# Editing a minibinder against a SLOG family protein

Target, a SLOG family protein from Frankiaceae: MDLTPATVPLIRAAFREALAAHAPEGLTGVSCIAAGADSIFAEVVLELGGDLEVILPAADYREHKVKPDHAELFDSLVRRAARVWVMPHDVSNRAAYEAANEALLDSVDLLLAVWDGRAPADRGGTAAVIEDARSRKLDIKIIWPDDAKRISHSQP

Starting binder: GVLFVRLRGADDDEEDDDEEIERLEAALEEALAELERLPGVSERTARTFRQMYEDIKRERDRRGLRILLGFLQSYLEERRRRLRQ

The binder's first strand pairs with target backbone at T28, V30, L110 and L112, while its second and third helices cover the target from R83 to P88. All structures and outcomes here are computed, and none comes from a binding measurement. Each mutant is made from, and compared with, the best binder so far, called the template.

## F49Y

Problem: What does adding a hydroxyl to this ring in helix 2 do?

Solution: Predicted binding is stronger, and F49Y enters the template. The ring still lies against target V86, M87 and P88, and a new hydrogen bond to the V86 backbone plausibly supplies the gain.

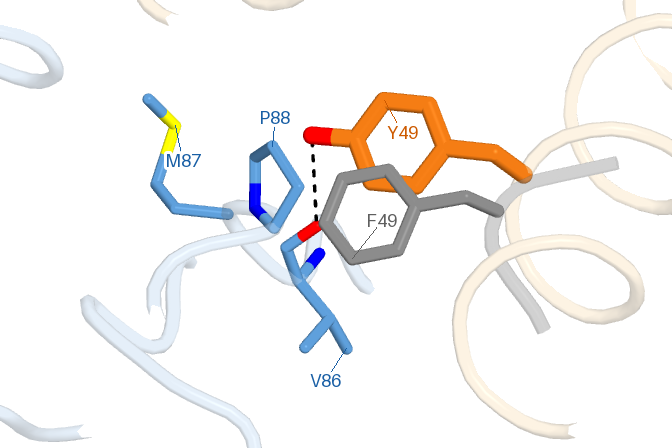
F49Y, with the old side chain gray, the new one orange, and target V86, M87 and P88 blue. The close-ups each come from a single predicted structure, whose polar contacts are dashed; a bond that most other predictions lack is treated as absent in the text.

## I67F

Problem: How does an aromatic ring fare here in helix 3?

Solution: Predicted binding is about the same, so the template stays. F67 reaches target I55, A100, A103 and L104, but binder F71 loses I55, W85 and A103. The two rings may compete for one surface.

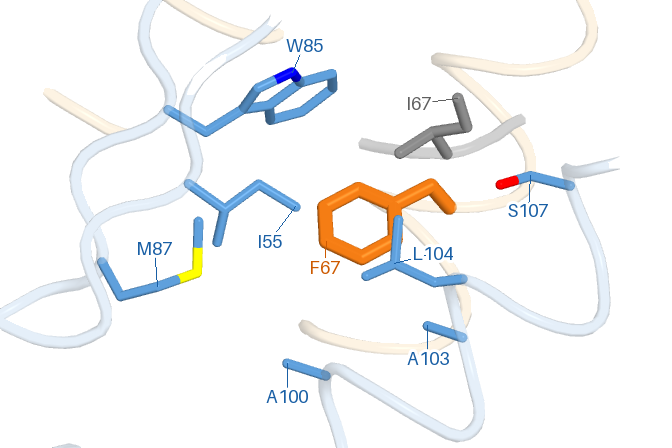
I67F among target I55, W85, A100, A103 and L104.

## L3N

Problem: What happens when an amide replaces this strand leucine?

Solution: L3N is predicted to stabilize the complex and is kept. N3 gives up target F15, retains D38 and F41, and forms hydrogen bonds to S31 and D38. An amide seems to suit this partly polar pocket.

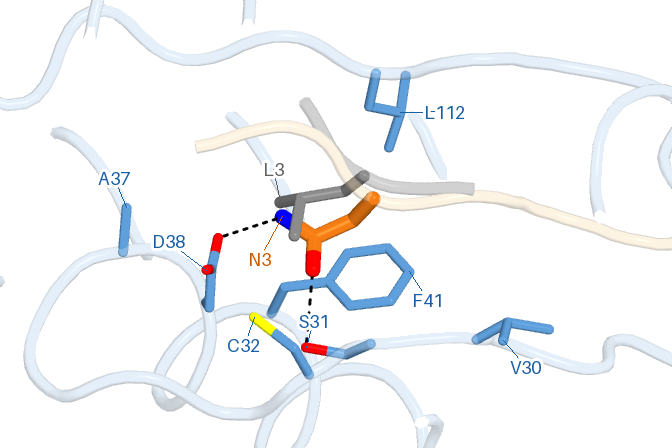
L3N beside target S31, D38 and F41.

## N3M+I56L

Problem: What follows from methionine in the strand and leucine in helix 2?

Solution: The pair is expected to reduce affinity and is dropped. M3 touches target F15 but cannot keep the hydrogen bonds to S31 and D38, while L56 loses target R83. The missing bonds are a likely cause, though neither edit is tested alone.

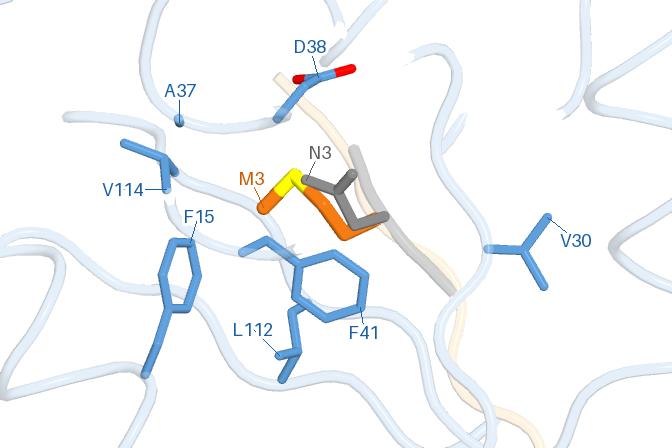
N3M near target F15, D38, F41 and L112.

## L7N+M52Q

Problem: How do amides fare at the strand's end and in helix 2?

Solution: Predicted binding is stronger, and both edits carry forward. N7 hydrogen-bonds to target H22, which leucine only rested against. Q52 trades contact with target W85 for a hydrogen bond to the V86 backbone, as binder Y49 loses its own. Either edit, or both, could be responsible.

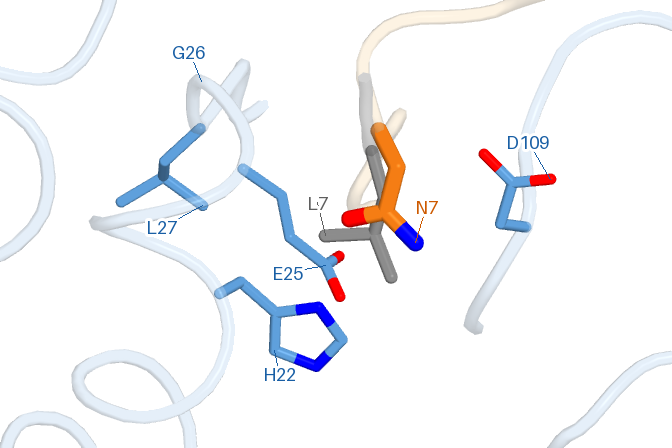
L7N with target H22, L27 and D109.

## Y49L

Problem: Does exchanging this helix 2 ring for leucine matter?

Solution: Expected affinity hardly moves, and Y49 stays. Leucine loses target M87 but still covers P88, suggesting that nonpolar contact with the proline suffices in this template.

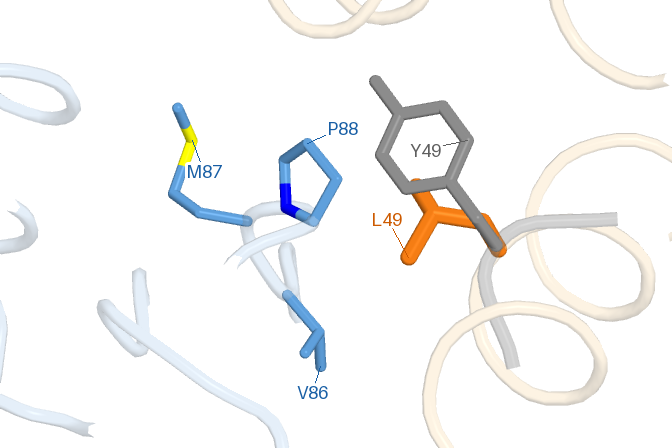
Y49L against target V86, M87 and P88.

## I56V+I67V

Problem: What comes of shortening isoleucines in helices 2 and 3?

Solution: Predicted stability is essentially unchanged, and the template stands. V56 loses target R83 and V67 loses target S107, yet both still touch W85. The lost contacts appear dispensable.

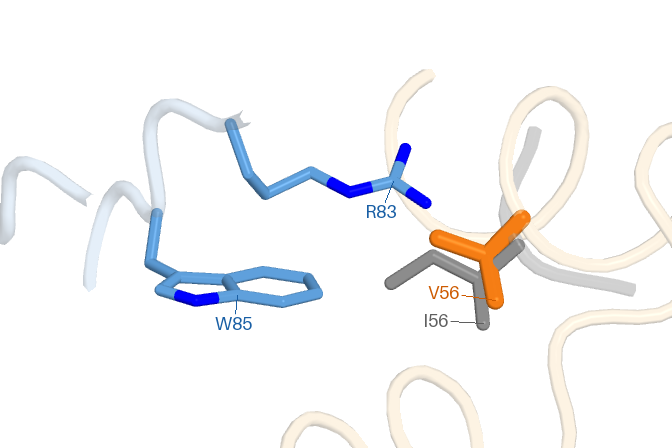
I56V next to target R83 and W85.

## T45A

Problem: What does alanine do early in helix 2?

Solution: T45A is predicted to destabilize the complex and is discarded. Threonine rests on target P88 and hydrogen-bonds to D90, whereas alanine only grazes them. Binder R44 also loses target A59 and its salt bridge to E63, so threonine may anchor this end of the helix.

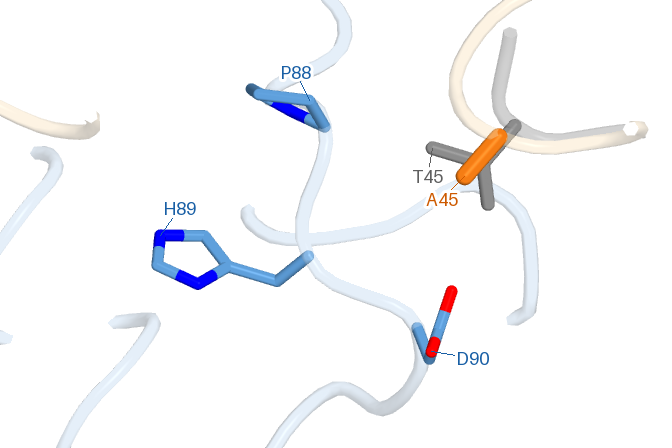
T45A by target P88, H89 and D90.

## V2S+V5S

Problem: How does the strand respond to two serines?

Solution: Predicted binding is far weaker, so both valines remain. Position 2 loses its packing against target L111, A113 and T126, and position 5 loses close contact with H22, F41 and L110. Hydrogen bonds from binder positions 1, 3 and 5 vanish too. Small polar side chains probably seat the strand poorly, though the two edits' shares are unknown.

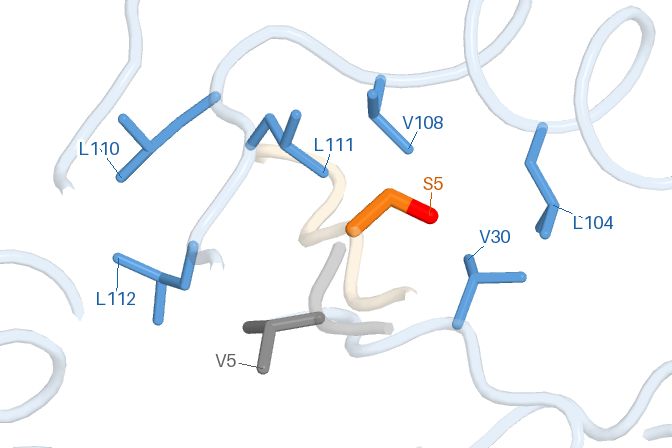
V5S, with the old binder overlaid on the new pose, near target V30, L110 and L112.

## V2L

Problem: What about a larger nonpolar residue near the strand's start?

Solution: V2L leaves predicted affinity about level and is not adopted. Leucine keeps target A113 and T126, loses L111, and adds N101, V129 and I130. The pocket seems to accept extra bulk without rewarding it.

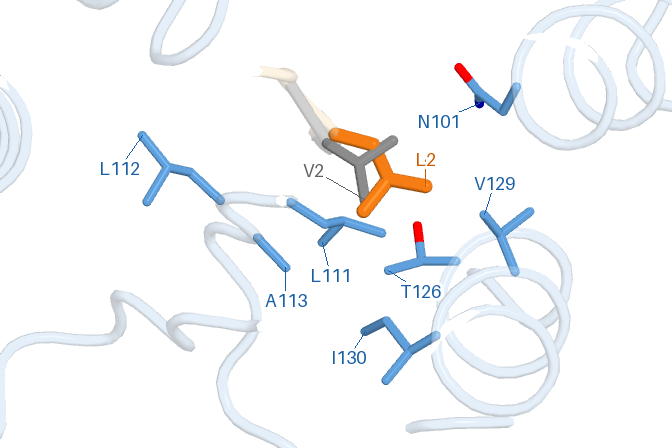
V2L amid target N101, A113, T126, V129 and I130.

## V5I+E59R

Problem: What results from enlarging a strand residue and reversing a charge in helix 2?

Solution: This mutant is expected to reduce affinity sharply and is set aside. I5 keeps its backbone pairing, exchanging target F41 for L19, L27 and L112. R59 replaces a salt bridge to target R83 with neighbouring positive charges, and binder R6 now lies near R83 too. Repulsion is the likelier cause, but V5I may contribute.

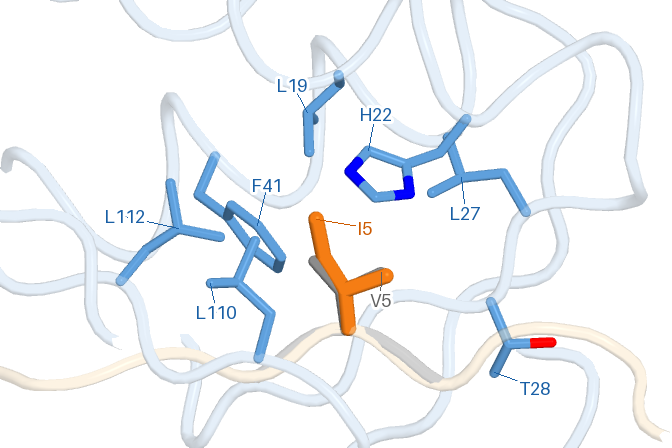
V5I among target L19, H22, L27, F41 and L110.

## G40A

Problem: What does a methyl group do in the loop before helix 2?

Solution: Predicted binding is weaker, and glycine stays. Both residues merely brush target D90, so their contacts offer no explanation. The loop may need glycine's backbone freedom.

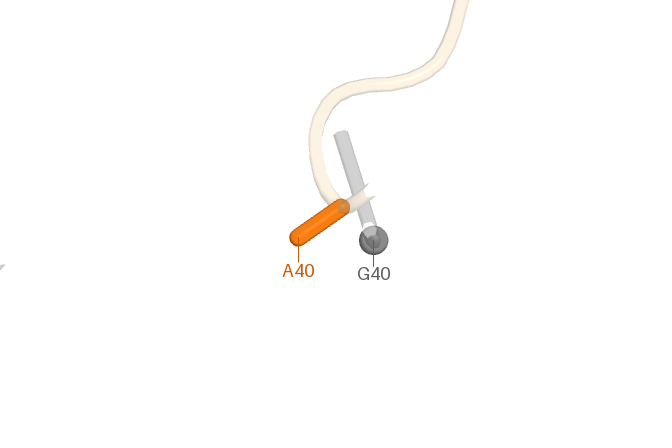
G40A, with no target residue close enough to draw.

## F71M

Problem: How does a flexible chain compare with this ring in helix 3?

Solution: F71M is predicted to destabilize the complex, so F71 remains. Methionine retains target W85, M87 and A103 but misses I55 and L104. The broad ring probably fills this hydrophobic patch better.

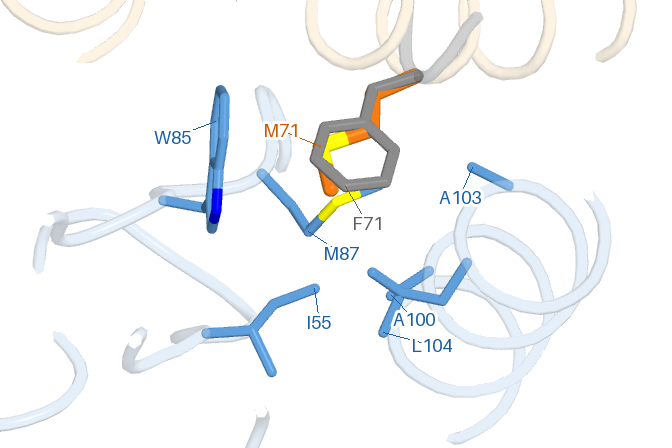
F71M facing target I55, W85, M87, A103 and L104.

## Y49R

Problem: What happens with a positive charge at this helix 2 position?

Solution: Predicted binding is much weaker, and Y49 is retained. Arginine keeps target P88, loses M87 and hydrogen-bonds to the V86 backbone, while binder Q52 loses its bond there. Since leucine is tolerated, the likely cost is placing a charge on a nonpolar surface.

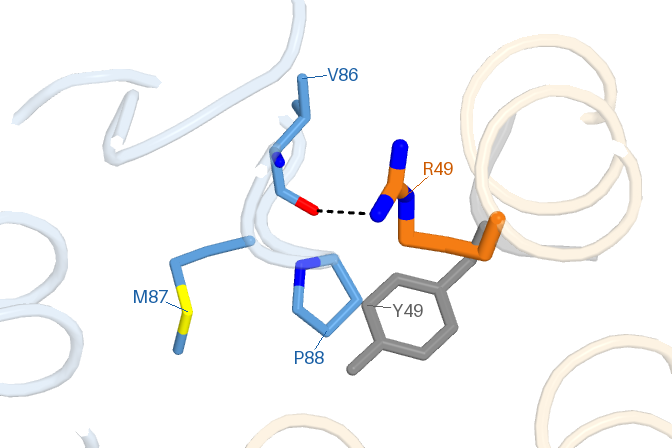
Y49R beside target V86, M87 and P88.

## L72M

Problem: What is the effect of an unbranched side chain here in helix 3?

Solution: A large drop in affinity is expected, and L72M is left out. Leucine scarcely reaches target P88, and methionine has no consistent target contact. The interface does not explain the drop; packing within the binder might.

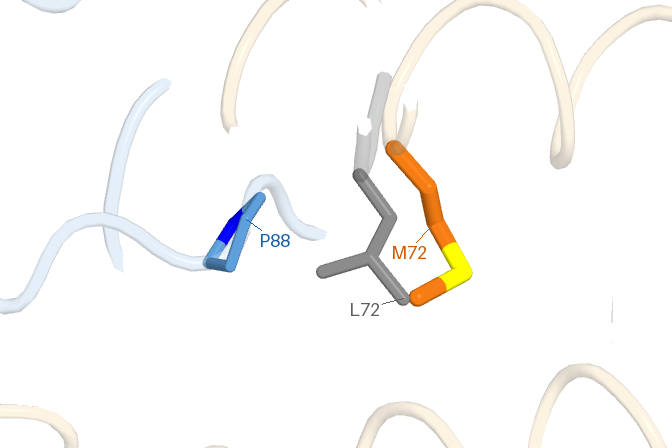
L72M near target P88.

## L68M

Problem: How does the same exchange fare one helical turn earlier?

Solution: L68M weakens predicted binding, leaving the template unchanged. Both residues touch target W85, but elsewhere binder S42 loses a hydrogen bond to target D90, and binder R44 loses target A59. A shift in helix packing could be responsible.

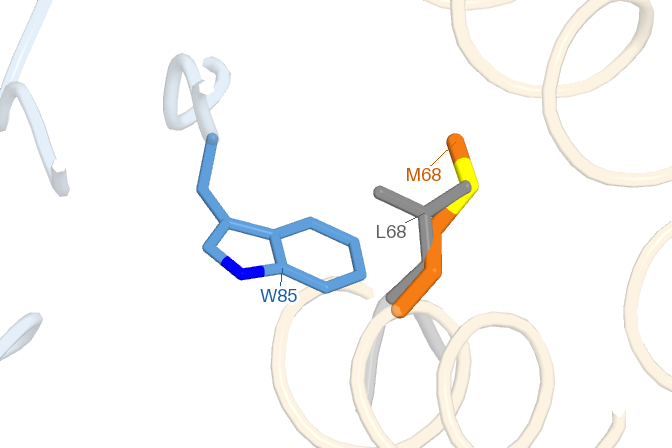
L68M against target W85.

## F49Y+L3N+L7N+M52Q

The best design carries these four edits, and its predicted binding is far stronger than that of the starting binder.

Final binder: GVNFVRNRGADDDEEDDDEEIERLEAALEEALAELERLPGVSERTARTYRQQYEDIKRERDRRGLRILLGFLQSYLEERRRRLRQ

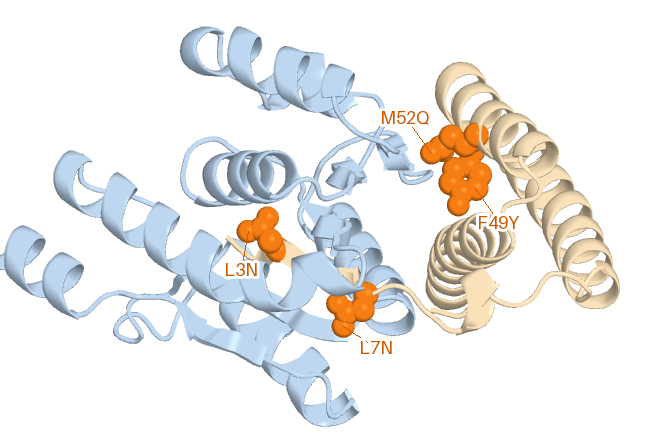
The final complex, with the target pale blue, the binder pale orange, and side chains changed from the start as orange spheres.

## What this target wants

The predictions favor a binder strand that pairs with the target backbone and matches each side chain to its surroundings. That means nonpolar residues at positions 2, 4 and 5, and asparagine at 3 for target S31 and D38. Amides at 7 and 52, facing target H22 and the V86 backbone, are favored as a pair.

On the binder's helices, they favor tyrosine or leucine at 49 over target P88, threonine at 45 for target D90, and phenylalanine at 71 in the hydrophobic patch around target W85. Glutamate at 59 appears suited to target R83, while binder positions 2, 56 and 67 tolerate some nonpolar variation.

The predictions argue against arginine at 49 and, on evidence from paired edits, against arginine at 59 or serines at 2 and 5. They also favor preserving binder G40, L68 and L72, where even modest edits lower expected affinity despite limited contact with the target.